# Designing a minibinder against a bacterial AIG2 family protein

The target, a bacterial AIG2 family protein or one domain of it: MNKTDNEIYLRLFVYGTLKRGFWNHDRFCSRAVNIEPATTWGRLYHLPAGFPALEVPETCILAHGTADPIADARTQNSAELSGNAMAQPDGDWDLVHGELMTFANPAFDLPPIDRLEGFNPDGRSMYRRVLVTVSSENQIRPVWLYHYDLGHNGQRVASGQWNQA

The starting design, a 73-residue minibinder: NGGFFWIKLNDGLTEKELKQILKNLRAHKAMLERMLAEADEDDEERIDQIEFHIEKTEEVIAVAIEKLRKKAQ

A model of the two together, with the target as the first chain:
């Protein structure tokens, strides 16, 4: 397949307030052209301030987000996954349940979400955006998510499902 | 508005809800301050990240205090 066929679409895995039925969804995710249930490996925490944090295994990170959503969509599309890309990683990790959202115009759709999450690839960030493998509808795909590696003193959500509303 | 909990603070919150949010934010800051005290002094990137999160938490605390002051009038 020609790499340009999918360069404008970006996939985002969400596990917190951006999910359908949660308070950031309508404002930031209304332009998603597809939303489906999905899973990835990580440690999900509920933080005292009332929002979730997701730590992902370092070995599962395929790429780091940039200031250029189109370039990031291209990075997503060029990533090659091994047949065991969703194998359980070594260590104490949970299967995290969330939603895979597809955006057809990442140059427009992604920057407001980056700002909400405090992602700044050229400086200090609250959440950092990384590319990982996600399982959805019997497929494994490279998908962007926001991870937060200062959450380990929070309340671990071992079920992998953040339900705080 | 930065970070995803900033949007929640801008909704029409009651005085009781603001007080609870402020209590939660102070607990969150205390967690970060403990992490800073325990951090490896040589891990400069981690220390900077923790300090940044404390700074942002303090900014939200200040907004919550001002919103609470206005509601109490």
């Amino acid at each position: 397949m020609n790499k340009t066929d999918n360069e404008i679409y970006l996939r985002l895995f969400v596990y917190g307030t951006l999910k359908r039925g949660f308070w950031n969804h309508d404002r930031f995710c209304s332009r998603a052209v597809n939303i489906e249930p999905a899973t990835t490996w990580g440690r999900l925490y509920h933080l005292p301030a009332g929002f979730p944090a997701l730590e992902v295994p370092e070995t599962c990170i395929l790429a780091h987000g940039t200031a250029d959503p189109i370039a990031d969509a291209r990075t997503q599309n060029s990533a090659e996954l091994s047949g065991n890309a969703m194998a359980q990683p070594d260590g104490d990790w949970d299967l995290v349940h969330g939603e895979l959202m597809t955006f057809a115009n990442p140059a427009f759709d992604l920057p407001p979400i980056d700002r909400l999450e405090g992602f700044n690839p050229d400086g200090r960030s609250m959440y950092r955006r990384v590319l990982v493998t996600v399982s959805s509808e019997n497929q494994i795909r490279p998908v962007w998510l926001y991870h937060y590696d200062l959450g380990h003193n929070g309340q671990r959500v071992a079920s992998g499902q953040w339900n705080q509303a | 508005n930065g970070g995803f909990f900033w949007i929640k603070l801008n909704d029409g919150l009651t005085e009781k809800e603001l007080k609870q949010i402020l209590k939660n934010l102070r607990a969150h800051k205390a967690m970060l301050e403990r992490m800073l005290a325990e951090a490896d002094e040589d891990d400069e990137e981690r220390i900077d990240q923790i300090e940044f999160h404390i700074e942002k938490t303090e900014e939200v605390i200040a907004v919550a205090i001002e919103k609470l002051r206005k509601k109490a009038q």

The site was made largely of target loops, including residues 48–49, 124–127 and 148–154, bordered by helical residues such as R27, F28, L116 and E117. The binder approached it with an N-terminal loop and two helices. Helix 1 lay against the target's P48, A49 and N153, and helix 2 against its R124–M126 stretch and L150.

Every structure and binding effect described here came from computation, not measurement. Each step made one or more changes to the parent, the best design up to that point, and was compared with it.

## The loop and the two helices

Step 1 made the change I7E in the binder's N-terminal loop, and it was predicted to be neutral. I7 had no stable contact with the target, whereas the glutamate formed a salt bridge with target R27 and rested against F28 and L116. An exposed charge pair must compete with water, which may be why the added contacts brought no clear gain. The starting design remained the parent.

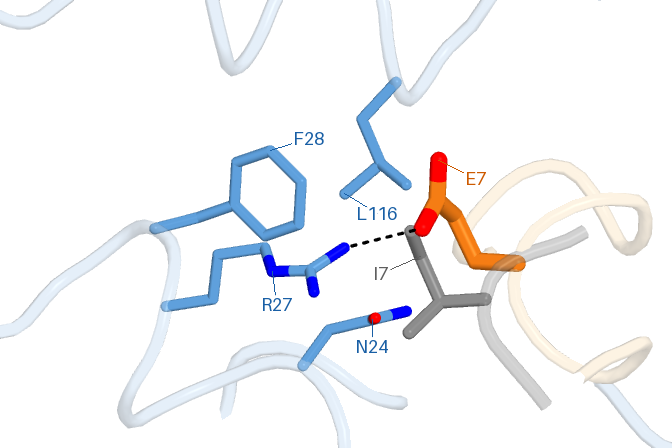
I7E near target R27, F28 and L116, with the old side chain gray, the new one orange and target residues blue. Here and below, any dashes link polar atoms that lie close in one sampled model; a bond that most other predictions lack is treated as absent in the text.

In step 2, H28D in helix 1 was predicted to impair binding. The histidine had packed against target L47, P48 and A49 and hydrogen-bonded to the A49 backbone. The shorter aspartate kept only the packing on P48 and A49. A carboxylate cannot donate a hydrogen bond and probably suited this nonpolar patch poorly. The binder's loop gained contacts elsewhere, but its E55 lost a salt bridge to target R124, and the change was dropped.

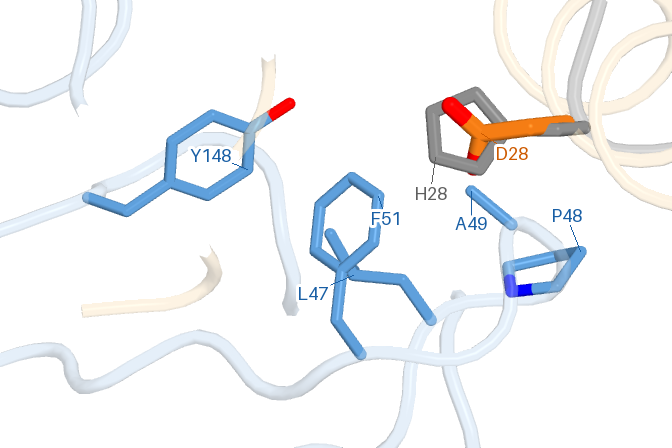
H28D beside target L47, P48 and A49.

Step 3 combined M31E/F52L/H53Y and gave a far poorer predicted binder. In the parent, M31 lay on target P48 and N153, and F52 covered R124–M126. Binder H53 packed against target M126, Y148 and L150, with hydrogen bonds to Y148 and the M126 backbone. The variant could not be placed reliably on the target, so its contacts were unknown and no single change could be blamed. All three were discarded.

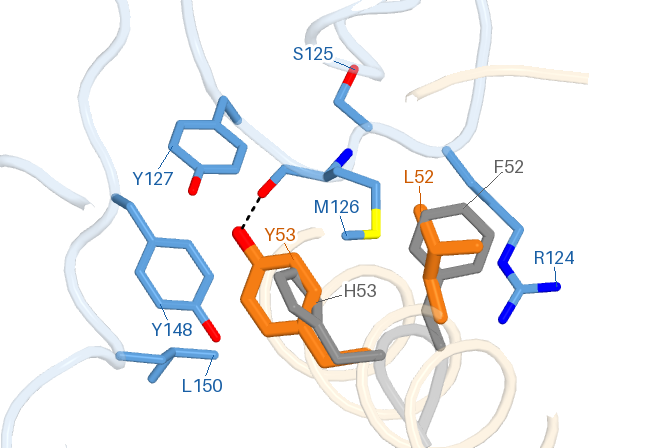
H53Y and F52L with target R124–Y127, Y148 and L150.

Step 4, I7Q, was level with the parent by the score. Where isoleucine had made no lasting contact, glutamine hydrogen-bonded to target R27. As in step 1, reaching R27 from this position seemed to add little, so I7 stayed.

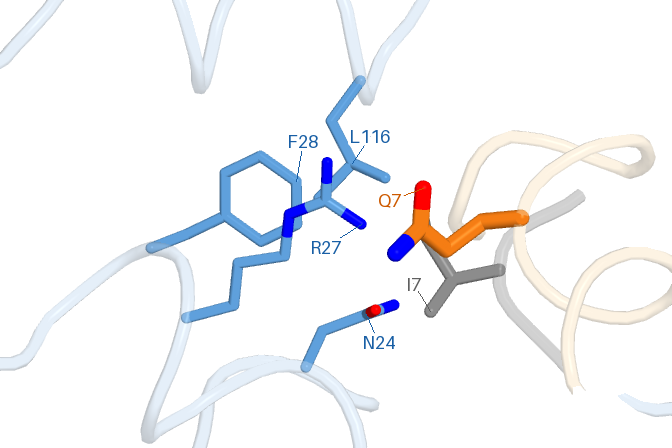
I7Q with target N24, R27, F28 and L116.

## Helix contacts with the target's loops

F52Q in helix 2, step 5, was predicted to be strongly deleterious. The phenyl ring had lain across target R124, S125 and M126, but glutamine held no persistent contact. The binder's H53, E55 and K56 also lost contacts, despite a new salt bridge from its R46 to target D149. The ring probably steadied this whole part of the helix, and it was retained.

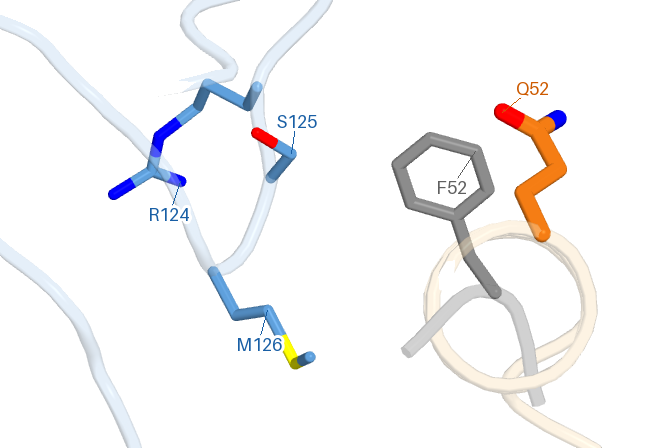
F52Q opposite target R124, S125 and M126.

Step 6 shortened a nearby side chain with I50V, a change predicted to leave binding about the same. Both residues packed against target L150, suggesting that isoleucine's extra carbon mattered little. The parent was kept.

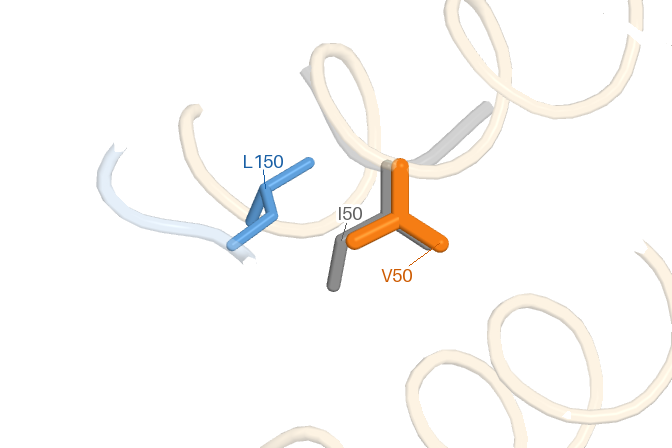
I50V next to target L150.

With F52I, step 7 produced a design that was inferior by the score. Isoleucine still touched target R124–M126, and some new packing appeared elsewhere, but binder H53 again lost target L150. Together with step 5, this suggested that a nonpolar side chain did part of the job, while a broad, flat ring fitted better. F52 stayed.

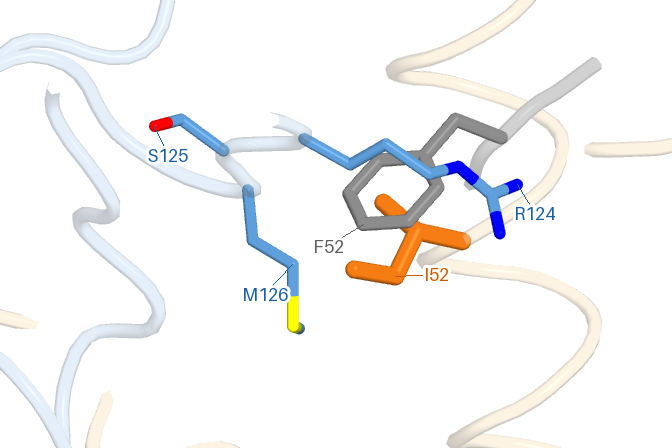
F52I against target R124, S125 and M126.

Step 8 tried M35Q in helix 1, with a neutral predicted effect. Methionine had packed on target L150 and N153. Glutamine packed on L150 and H152 and hydrogen-bonded to N153 and the L150 backbone. This mixed surface apparently accepted either chemistry, and the change was not adopted.

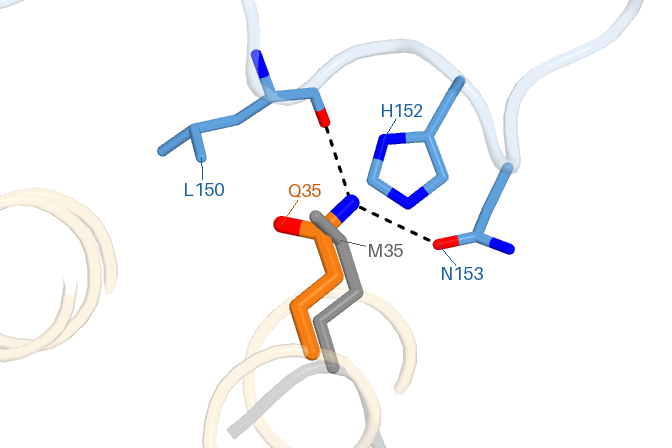
M35Q among target L150, H152 and N153.

H28K, in step 9, was predicted to impair binding severely. No trustworthy pose emerged to compare with histidine's fit against target L47–A49. Since aspartate had also fared badly, the patch plausibly disfavored a charge of either sign. The parent stood.

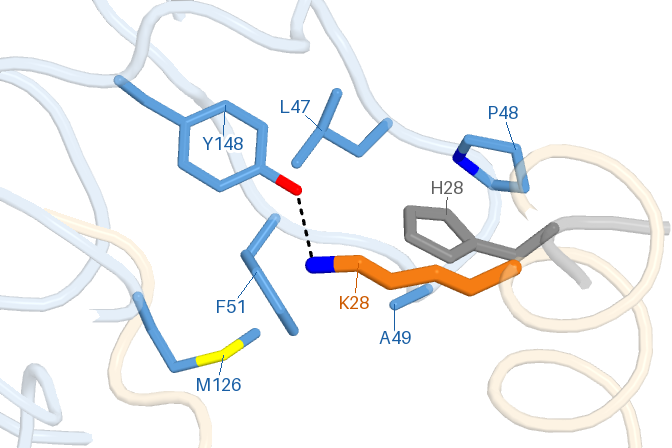
H28K with target L47, P48, A49, F51 and Y148.

Step 10 introduced F4T/A27V/Q49F, and the result was a poorer predicted binder. In the loop, threonine lost the contact F4 had made with target F51. In helix 1, valine packed on target P48, which alanine had only grazed. In helix 2, phenylalanine lay on target M126 and L150 but could not make glutamine's hydrogen bond to the S125 backbone. Either loss could have contributed, and the set was rejected.

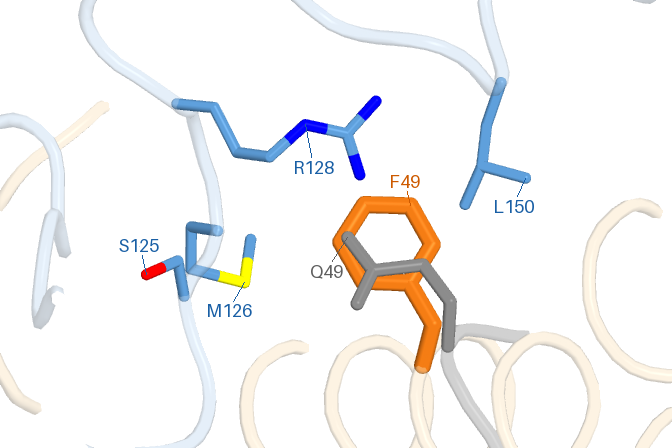
Q49F near target S125, M126, R128 and L150.

The combination A27M/H28L/K56Y in step 11 was predicted to be deleterious. Binder M27 reached target P48 more fully than alanine had, and Y56 packed on target M126 as lysine had. Binder L28 kept target P48 and A49 but lost L47 and the backbone hydrogen bond, while binder Q49 lost its bond to target S125. The result was consistent with position 28 preferring a polar group, though it did not isolate that effect. None of the changes was kept.

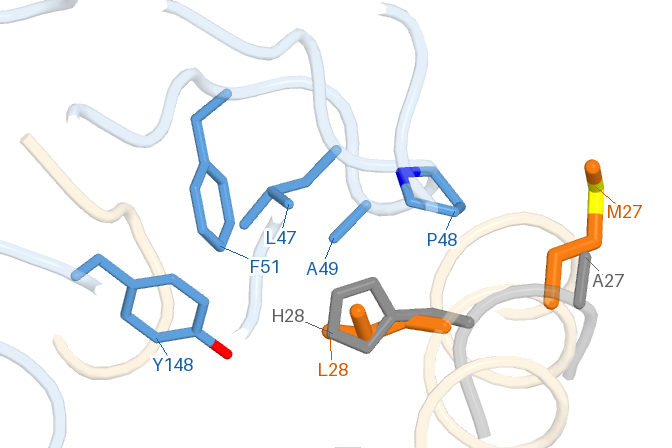
H28L and A27M by target L47, P48 and A49.

## The loop beside target W23 and R27

Step 12 changed the binder's loop with L9E, which was predicted to improve binding. Leucine had no settled contact, while glutamate engaged target R27 through both a salt bridge and a backbone hydrogen bond. The pose shifted too: binder G2 bonded to target T17, and binder W6 and N24 met target W23 and A49, respectively. Meanwhile binder H28, Q49 and E55 lost polar contacts to target A49, S125 and R124. Because E7 had reached R27 without benefit, the gain may have owed as much to reseating the loop as to the charge pair. This design became the parent.

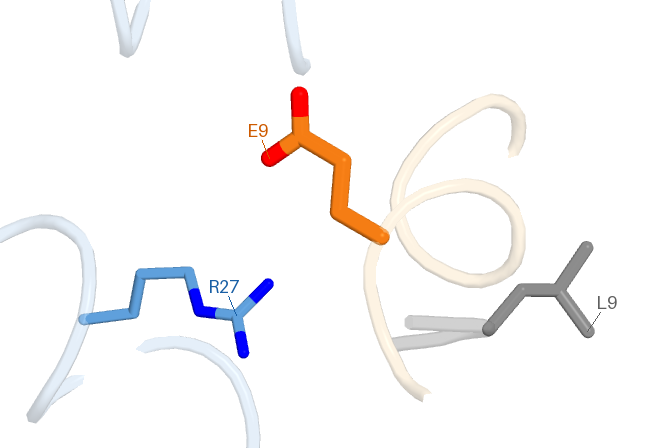
L9E and target R27, with the old binder laid onto the new pose.

W6Y followed in step 13 and was superior by the score. Tryptophan had touched target W23; tyrosine touched both W23 and the target's N24, and binder E9 now rested on target F28. The smaller ring may have let the loop settle closer. Y6 was carried forward alongside E9.

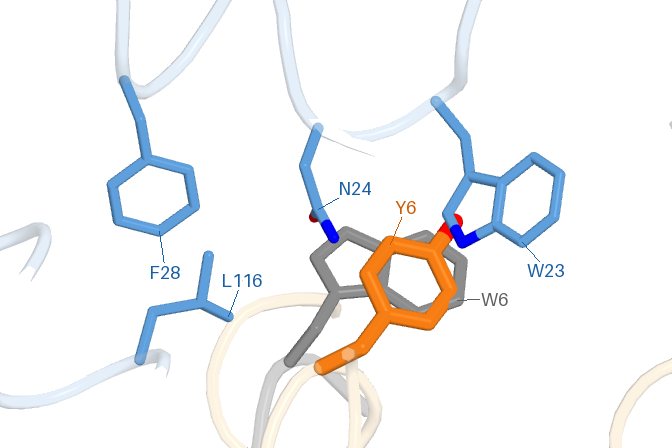
W6Y with target W23, N24, F28 and L116.

## Helix 1 at target P48 and A49

In step 14, H28Q was predicted to be neutral. The parent's histidine by then hydrogen-bonded to target Y148, whereas glutamine bonded to the A49 backbone, and both packed on L47–A49. Unlike aspartate and lysine, glutamine is uncharged, and it can donate a hydrogen bond as histidine does, which probably explained the even trade. The parent did not change.

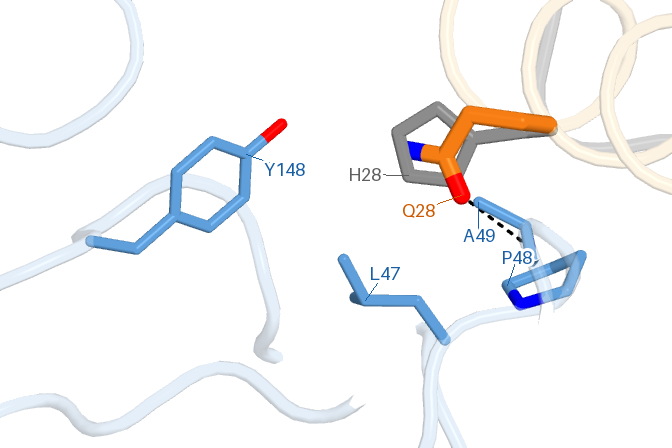
H28Q alongside target L47, P48, A49 and Y148.

Step 15 made H28Q/V60L/K70R, a set predicted to be beneficial. Q28 again exchanged the bond to target Y148 for one to the A49 backbone, this time without touching L47. Positions 60 and 70 in helix 2 had no sustained target contact before or after. In the loop, binder G3 and F5 gained backbone hydrogen bonds to target E117 and L116. Since H28Q alone had been neutral, the helix 2 changes presumably contributed indirectly, but the contacts did not show how. All three entered the new parent.

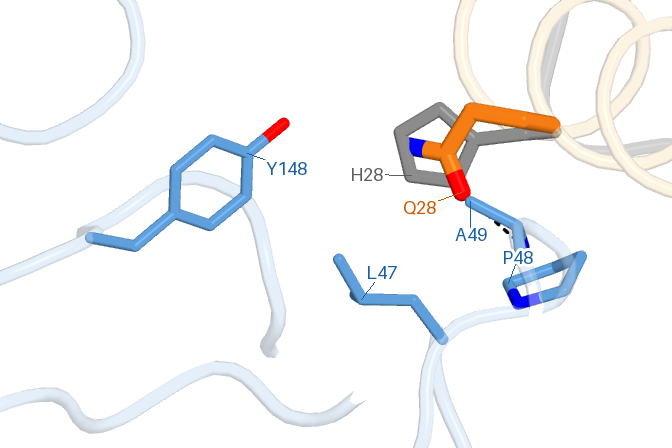
H28Q in step 15, with target L47, P48, A49 and Y148.

## The binder's N-terminal tip

Step 16, G2T, gave a design far inferior by the score. The glycine backbone had hydrogen-bonded to target T17, E117 and Y127. Threonine kept bonds to E117 and Y127 and added packing on F51 and Y127, but lost T17. Its binder neighbors N1 and G3 lost bonds to target T17 and E117, and H53 lost one to the S125 backbone. A branched side chain probably prevented the close approach or backbone shape that glycine allowed, so G2 stayed.

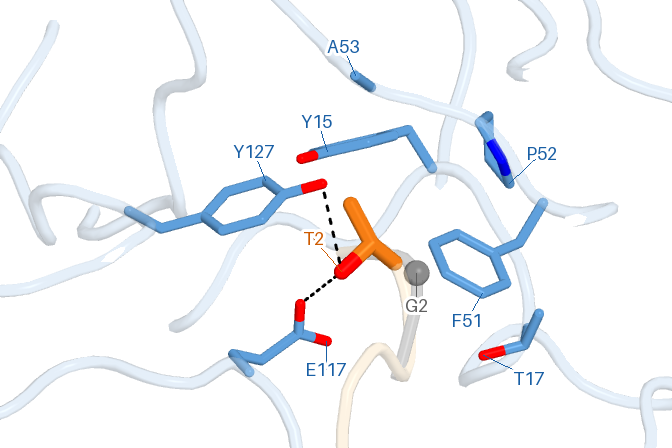
G2T among target Y15, T17, F51, E117 and Y127.

F4L was predicted to impair binding in step 17. Phenylalanine had packed among target F51, M126, Y127 and Y148. Leucine kept F51, M126 and the backbone bond to L116 but reached neither tyrosine. Binder G2, E9 and H53 also lost polar contacts. As the loss with T4 in step 10 had hinted, this aromatic cluster seemed to favor a full ring, and F4 was retained.

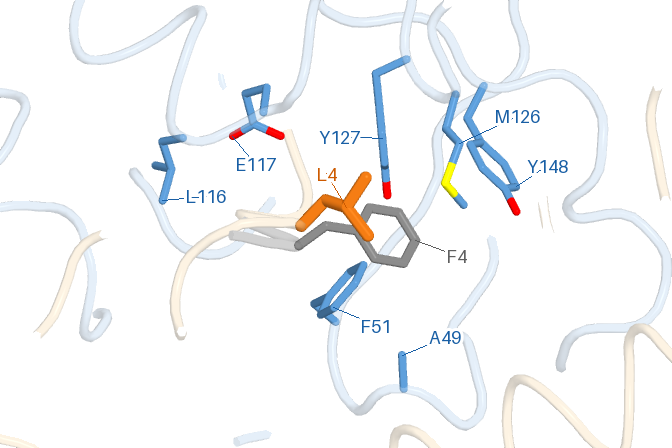
F4L with target F51, L116, M126, Y127 and Y148.

Step 18 made N1Y, and the predicted effect was strongly deleterious. Asparagine had nestled against target V14, Y15, L18 and Y146, hydrogen-bonding to Y15, G16 and T17. Tyrosine lay elsewhere, against target F51, E117, M126 and Y127, and binder G2 lost its hydrogen bonds. The ring was probably too large for asparagine's pocket and displaced the whole tip. The change was rejected.

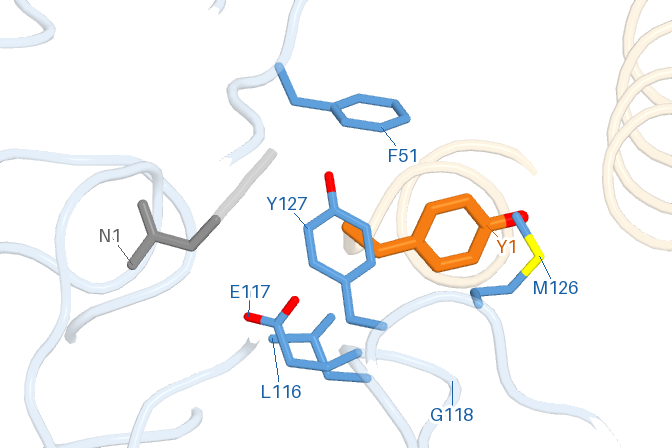
N1Y near target F51, E117, M126 and Y127, with the old binder laid onto the new pose.

## The resulting design

The best design came from step 15 and carried W6Y/L9E/H28Q/V60L/K70R: NGGFFYIKENDGLTEKELKQILKNLRAQKAMLERMLAEADEDDEERIDQIEFHIEKTEELIAVAIEKLRRKAQ

It was a far better predicted binder than the starting design, and its interface was modelled with confidence.

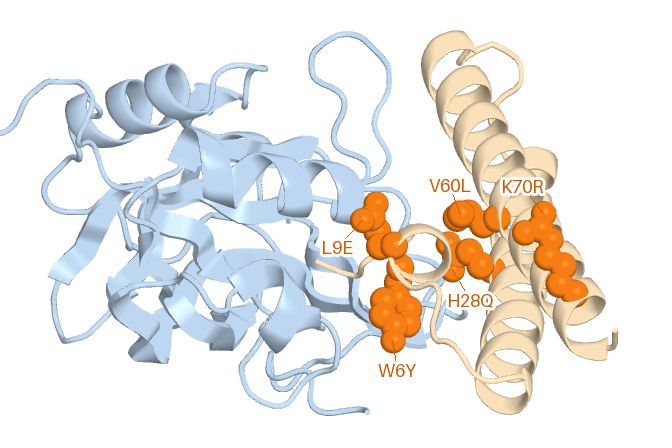
The final complex, with the target pale blue, the binder pale orange and side chains that differ from the start as orange spheres.

## What this target wants from a binder

The predictions favored an N-terminal loop held closely against the target, largely through backbone hydrogen bonds. That meant a small polar N1 by target Y15–T17, glycine at position 2, and a phenyl ring at position 4 among the target's aromatic residues. Further along the binder, they preferred tyrosine to tryptophan at position 6, beside target W23, and glutamate to leucine at position 9, facing target R27.

On the helices, they favored an uncharged hydrogen-bond donor, histidine or glutamine, at position 28, and phenylalanine at position 52 over target R124 and S125. Binder M31 and H53 remained at the interface throughout the parents but were never changed alone. Positions 7, 35 and 50 tolerated the substitutions tried, and L60 and R70 were supported only as part of a set.

The predictions argued against added bulk at binder positions 1 and 2, a charge at 28, and removing the rings at 4 and 52. New side-chain contacts did not by themselves ensure a predicted gain: the favored designs were those that also kept the loop and helices seated.